Side-chain swaps in an antibody Fv against a LuxR family regulator

The target was a LuxR family transcriptional regulator, or possibly one domain of it: MSPRQAECLFWVQQGKSSRDIGTILGVSHRIIERHVFRACAKLGVRTRLQAVLRARSLGLIADPPGRNGTGRVS

The starting antibody Fv, with its heavy (HC) and light (LC) chains each numbered sequentially: VH: QVKLQQSGAEFVKAGASVKLSCKTSGYTLTDIFFHWVKQSPGQGLEWIGEIYLDDGETNYNQKFKGKATLTVDKSSSTAYMHLNSLTSEDSAVYYCTSLAGKYESWGQGTTVTVSS VL: DIELTQSPLSLPVSLGDQASISCTSSQSVTSSDGDTYLHWYLQKPGQSPKLLIYTASNRDSGVPDRFSGSGSGTDFTLKISRVEAADLGIYFCSQDFGNPITFGGGTKLEIK

Predicted structure:
């Protein structure tokens, strides 16, 4: 998984849309959609949520910042 | 806005190979997908595949696996498409495009003419 | 593959007419989040395709407001409220929801 794909999934796990991520990264939201699509294909899943969950379980993306209270590290 | 400059027309014999190029001009960006699209008379537009400039990773239309090979040279911001074992069915206009939506760019097209 | 079927294949018009072009996909191209991956292009003779409408209904920069796109799921429409000579050419829909990316067969907008 490329660094850019991991970066996109990091923002997806924080509830950001492709439009939001495009604004954050300074690129068109369609470029973000291509990155997320390729990440899903590489991880063998169909949805961006599934891609986030698979990438976290494999240690390919970090936990989201600002985790509050007592929670399990995933 | 990304500008895409394609290589010139190709006139080749059946059985030969050709390598087409598509160069980014006007801007230096690494977060670019180059897409290749074939336009044949009477067949409309067919997506061949995509390649990411930064890492050279490809995704092909299954129909074109074995026919087309996509590569990039990151240092020159240039994408290439190699077409092998040409037949008259490969005679077409080939476009490179960013397919980015907002700020989308298309090259001018490269005509490939295959003679028997 | 997601197939896109355009109708009509040829659309003869007089200048000033309203034109309506249909694109139907074999599968939904709208995500569960409501994002639609259906786009419209115009190709004028001797030119590359040019994006008109992205994500079903958003006009690209510089596209006149007489062009409007609508639809979701599988059924999409491009409308031109008053056709001008500059609007003549072949219109394609495309989808990048599935893999491979696919295009409709085209609709030729031409003078009666």

All structures and effects described here were computed, not measured, and real binding may differ.

The first round combined HC Asp31Phe with LC Asn99Tyr, and predicted affinity fell. HC Asp31 had formed a salt bridge with target Arg4 and a hydrogen bond with target His35, while LC Asn99 lay against target Phe37. The variant could not be placed reliably. Losing the charge pair was a plausible cost, but neither swap could be blamed alone.

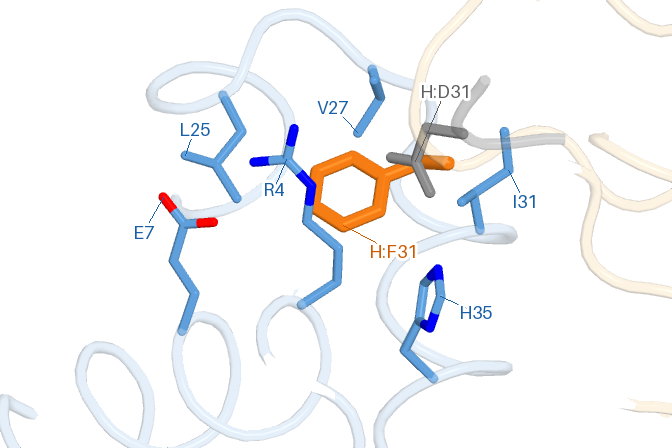
HC Asp31Phe, with the old side chain gray, the new one orange and target residues, including Arg4 and His35, blue. The close-ups each come from a single predicted structure, whose polar contacts are dashed; the text follows the consensus of the predictions, so the two can differ.

With HC Glu50Tyr, the target was expected to be held far more weakly than by the baseline, the best design so far. This CDR-H2 glutamate had paired with target Arg34 and Arg38. Tyrosine's contacts were uncertain, but a bulky, neutral ring probably could not replace a carboxylate beside those positive charges.

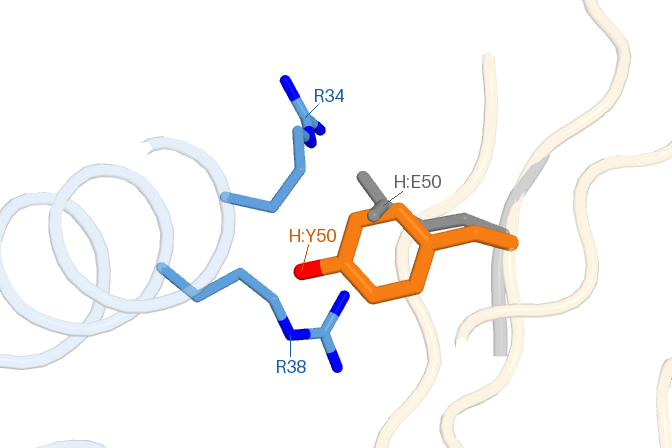
HC Glu50Tyr laid onto the earlier design's pose, with target Arg34 and Arg38.

HC Ala100Ser seemed to do little to predicted binding. Both residues, in CDR-H3, touched target Ile31 and made a backbone hydrogen bond to target Ser28, so the added hydroxyl found no new partner. Swaps that tied or lost were not carried forward.

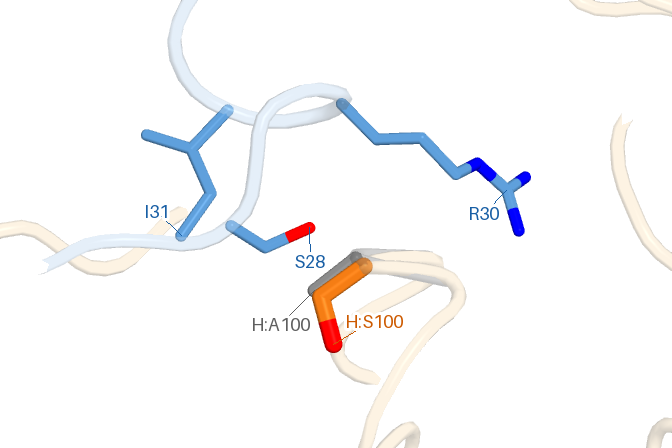
HC Ala100Ser beside target Ser28, Arg30 and Ile31.

With HC Asp31Arg and HC Gly101Asp together, modelled affinity dropped. No dependable bound arrangement emerged. Arginine may have turned the attraction to target Arg4 into repulsion, and aspartate may have crowded a spot where glycine had only grazed target Arg30. The round could not separate these possibilities.

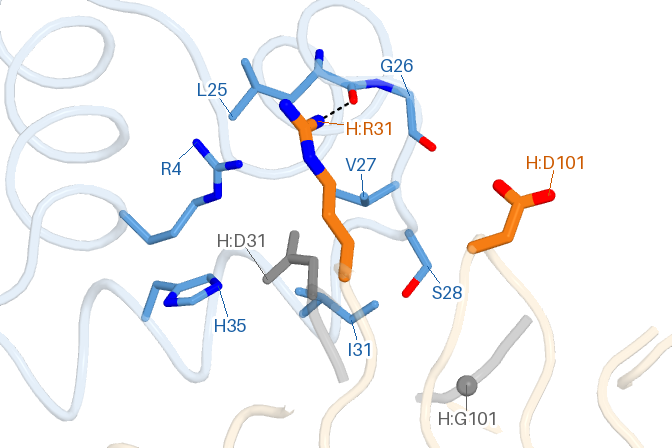
HC Asp31Arg and HC Gly101Asp, with target residues including Arg4, Ser28, Ile31 and His35.

HC Tyr52Gly was predicted to leave the target about as tightly held. The tyrosine had rested on target His35, whereas glycine scarcely reached target Arg38. Nearby HC Glu57 also lost its packing and salt bridge with that arginine. The contacts did not explain why these losses cost so little.

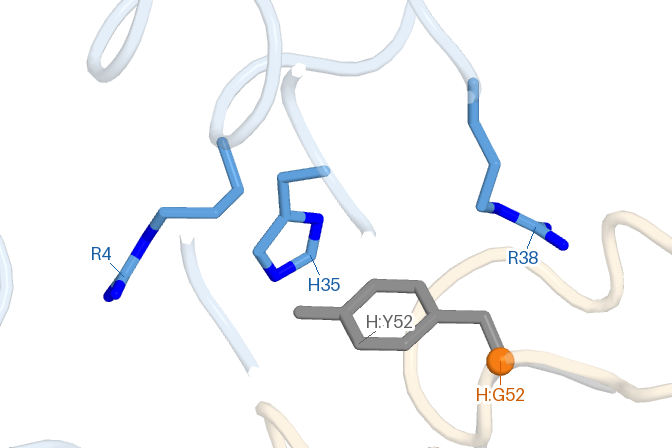
HC Tyr52Gly near target Arg4, His35 and Arg38.

HC Lys102Arg made no clear difference to computed binding. Lysine had just brushed target Ser28, and arginine made no lasting contact, as might be expected of a conservative swap at the edge of an interface.

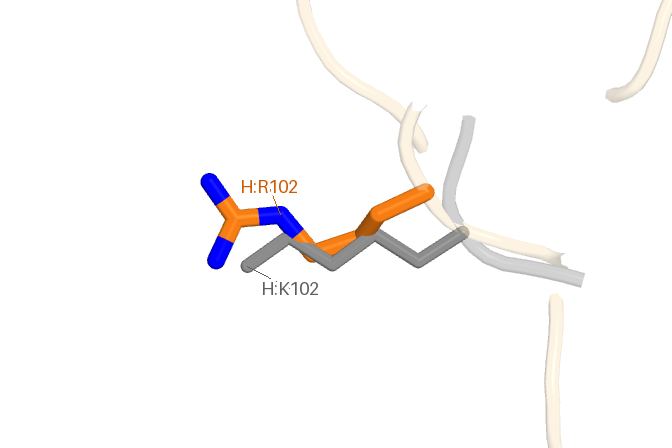
HC Lys102Arg, with no target residue close enough to draw.

With HC Phe33Val, predicted affinity declined. The CDR-H1 ring had packed against Ile31, Arg34, His35 and Arg38 along a target helix. The variant's position was uncertain, but the much smaller valine may have covered too little of that surface in this baseline.

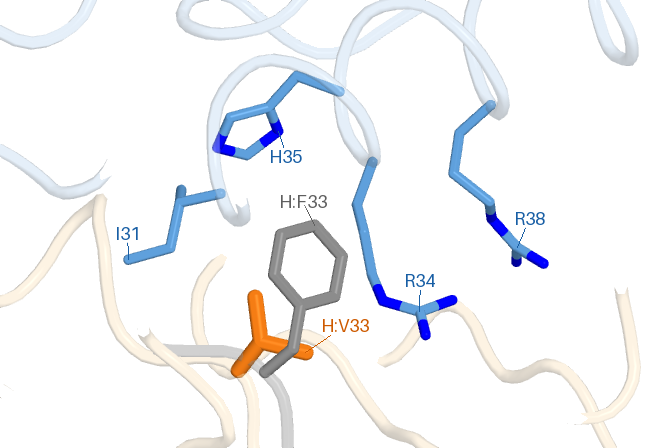
HC Phe33Val facing target Ile31, Arg34, His35 and Arg38.

Had LC Asn99Phe been adopted, the modelled hold on the target would have weakened. Asparagine had lain against target Phe37, and although aromatic rings often pack well together, this variant settled into no convincing complex. Along with the tyrosine in the first round, this suggested that a large ring fitted this CDR-L3 position poorly.

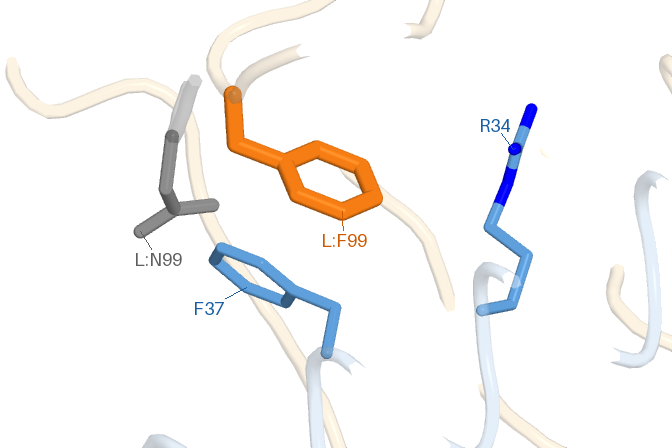
LC Asn99Phe beside target Arg34 and Phe37.

Pairing HC Asp55Gly with LC His39Tyr seemed to leave predicted binding unchanged. Glycine gave up a faint contact with target Ser2. Tyrosine kept histidine's packing against target Arg30 but hydrogen-bonded to target Glu33 instead of that arginine. Elsewhere, HC Glu57 lost its hydrogen bond to target Gln5, and HC Ala100 its packing against target Ile31. Gains and losses may have cancelled.

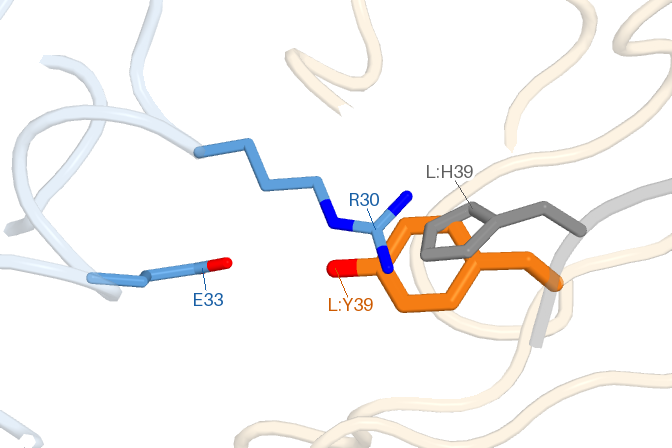
LC His39Tyr with target Arg30 and Glu33.

With HC Leu99Met, computed affinity stayed about where it was. Leucine's backbone had hydrogen-bonded to target Arg30, which methionine only skimmed. That bond apparently contributed little, or its loss was offset in some unseen way.

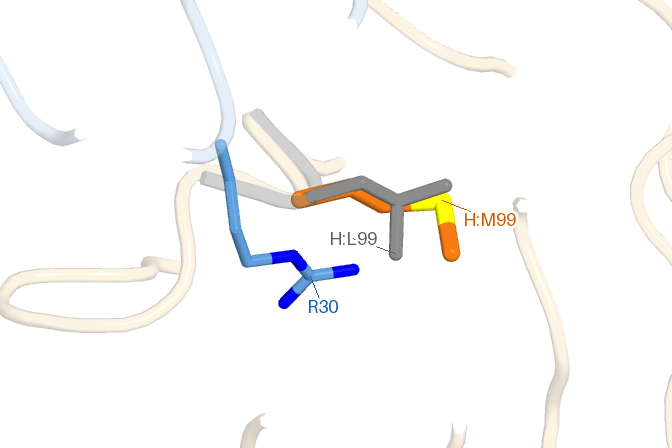
HC Leu99Met next to target Arg30.

LC Pro100Thr was predicted to tighten the hold on the target, and the variant became the baseline. Neither residue made steady contact with the target at this stage. Instead, LC Asp33 gained packing against target Ser17, and LC Tyr37 against target His29 and Arg30, while LC Asp35 no longer sat near the like charge of target Glu33. In exchange, HC Glu50 lost its salt bridge to target Arg38, and LC Tyr54 its contact with target His29. Proline restricts the backbone, so replacing it may have let CDR-L3 relax and the light chain seat differently.

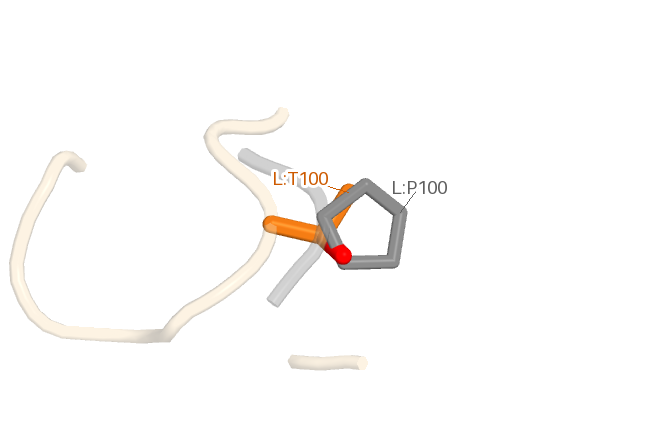
LC Pro100Thr, with no target residue within drawing range.

HC Phe33Ile and LC Ile101Tyr together appeared to help modelled binding, and both were carried forward. The new isoleucine kept contact with target Ile31 and Arg34 but not His35 or Arg38, and the tyrosine packed against target Arg34 as its predecessor had. In CDR-H3, HC Leu99 and Ala100 lost their backbone hydrogen bonds to the target. HC Leu99 now packed against target Arg30 and Ile31, and HC Gly101 bonded backbone to backbone with target Ser28. Valine had fared worse at HC position 33, so isoleucine's extra carbon, the accompanying tyrosine or both may have mattered.

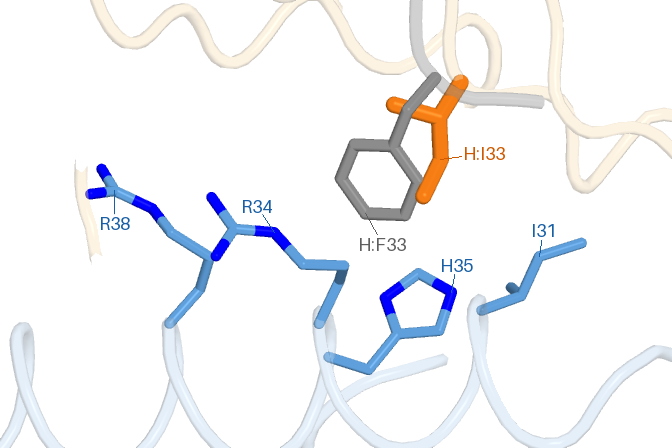
HC Phe33Ile facing target Ile31, Arg34, His35 and Arg38.

With LC Phe97Leu, predicted affinity rose, and the swap joined the baseline. Phenylalanine had lightly touched target Glu33, Arg34 and Phe37, and leucine brushed only Glu33 and Arg34. These marginal CDR-L3 contacts did not account for the gain.

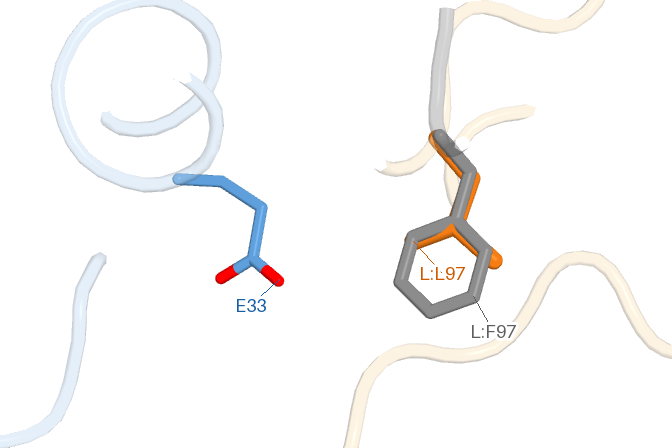
LC Phe97Leu near target Glu33.

Had HC Thr58Ala and LC Thr30Val been adopted, the expected grip would have been much the same. Neither position engaged the target steadily, before or after. LC Asp33 lost a hydrogen bond to target Ser18 at no evident cost.

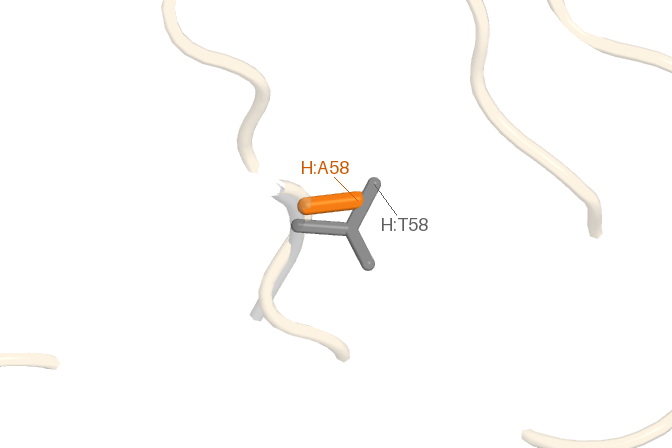
HC Thr58Ala, with no target residue near enough to show.

HC Thr58Ala alone seemed to do nothing for predicted binding. Neither threonine nor alanine at this CDR-H2 site had a regular partner on the target, so trimming the side chain presumably removed little of use.

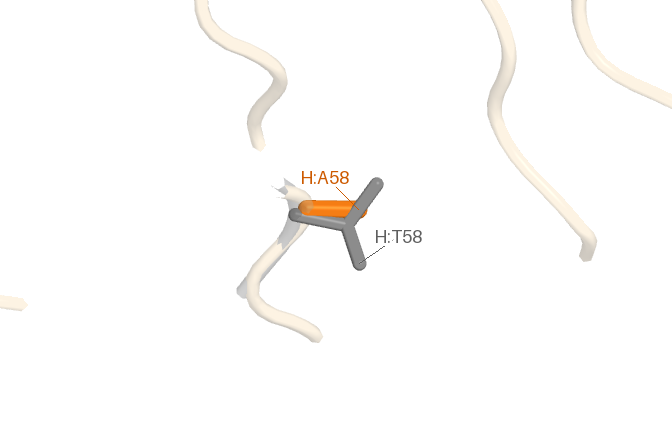
HC Thr58Ala as a single swap, with the target too distant to draw.

With LC Tyr37Lys, modelled affinity fell sharply. The CDR-L1 tyrosine had packed across target His29, Arg30 and Glu33, whereas lysine offered only a salt bridge to Glu33. LC Asp33 lost its packing against target Ser17, and LC His39 its hydrogen bond to target Arg30. LC Asp35 left target His29 and again sat near target Glu33. Renewed contact between LC Tyr54 and target His29, and a salt bridge from LC Asp96 to target Arg34, did not compensate. A broad ring appeared to be worth much more here than a complementary charge.

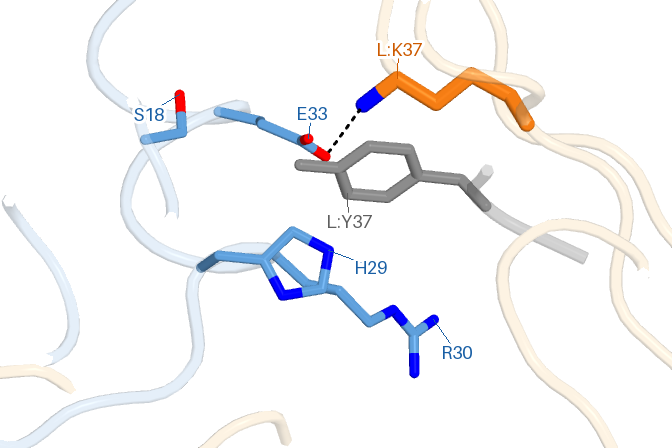
LC Tyr37Lys among target Ser18, His29, Arg30 and Glu33.

LC Thr30Val alone was expected to leave the target about equally tightly held. Replacing a hydroxyl with a methyl group preserved the shape of this CDR-L1 side chain, and neither version made sustained contact with the target.

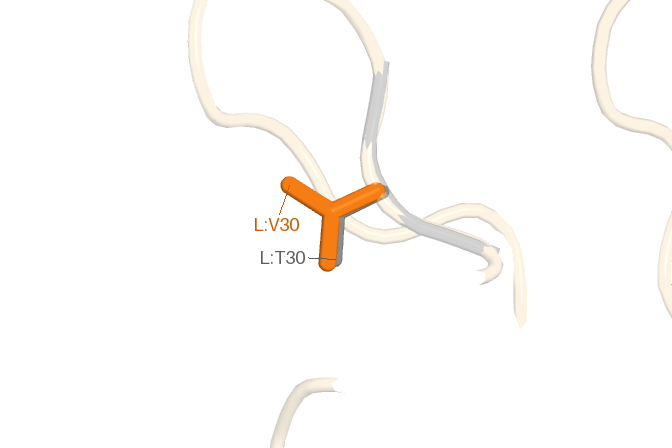
LC Thr30Val, with no target residue close enough to appear.

The best design overall carried HC Phe33Ile with LC Phe97Leu, Pro100Thr and Ile101Tyr. Its interface was modelled with confidence, and its predicted binding was far better than at the start.

Its sequence was: VH: QVKLQQSGAEFVKAGASVKLSCKTSGYTLTDIIFHWVKQSPGQGLEWIGEIYLDDGETNYNQKFKGKATLTVDKSSSTAYMHLNSLTSEDSAVYYCTSLAGKYESWGQGTTVTVSS VL: DIELTQSPLSLPVSLGDQASISCTSSQSVTSSDGDTYLHWYLQKPGQSPKLLIYTASNRDSGVPDRFSGSGSGTDFTLKISRVEAADLGIYFCSQDLGNTYTFGGGTKLEIK

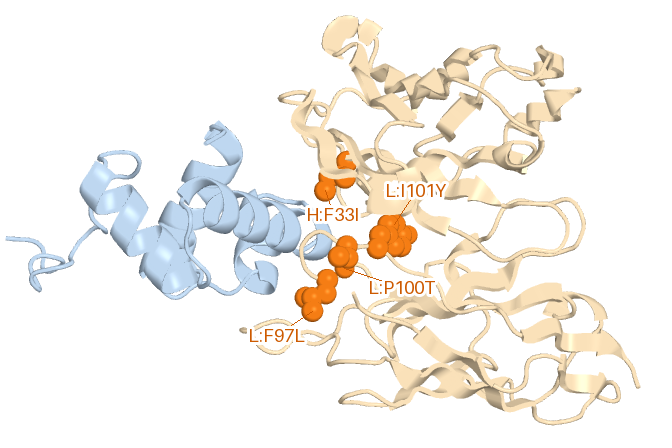
The whole final complex, with the target pale blue, the binder pale orange and side chains that differ from the start as orange spheres.

The predictions favored acidic side chains facing this target's many basic ones. In the final complex, HC Asp31 paired with target Arg4, HC Glu50 with target Arg34, HC Asp55 with target Arg38, and HC Glu57 with target Arg38 and Lys42. HC Glu104 and LC Asp96 met target Arg30, LC Asp35 met target Arg19, and LC Asp33 met target Arg48. Of these acids, only HC Glu50 was tested alone.

They also favored close packing around target residues 29 to 34, supplied by an aromatic ring at LC position 37 and hydrophobic side chains at HC positions 33 and 99. Threonine was preferred to proline at LC position 100, and leucine to phenylalanine at LC position 97, in a loop whose backbone ended up hydrogen-bonding to target Arg34. Swaps at peripheral sites mostly changed little.

On these predictions, the things to avoid were trading HC Glu50 for a neutral ring, exchanging the packing of LC Tyr37 for a positive charge, shrinking HC position 33 to valine on its own, putting an aromatic side chain at LC position 99 and, less certainly, giving up the acid at HC position 31.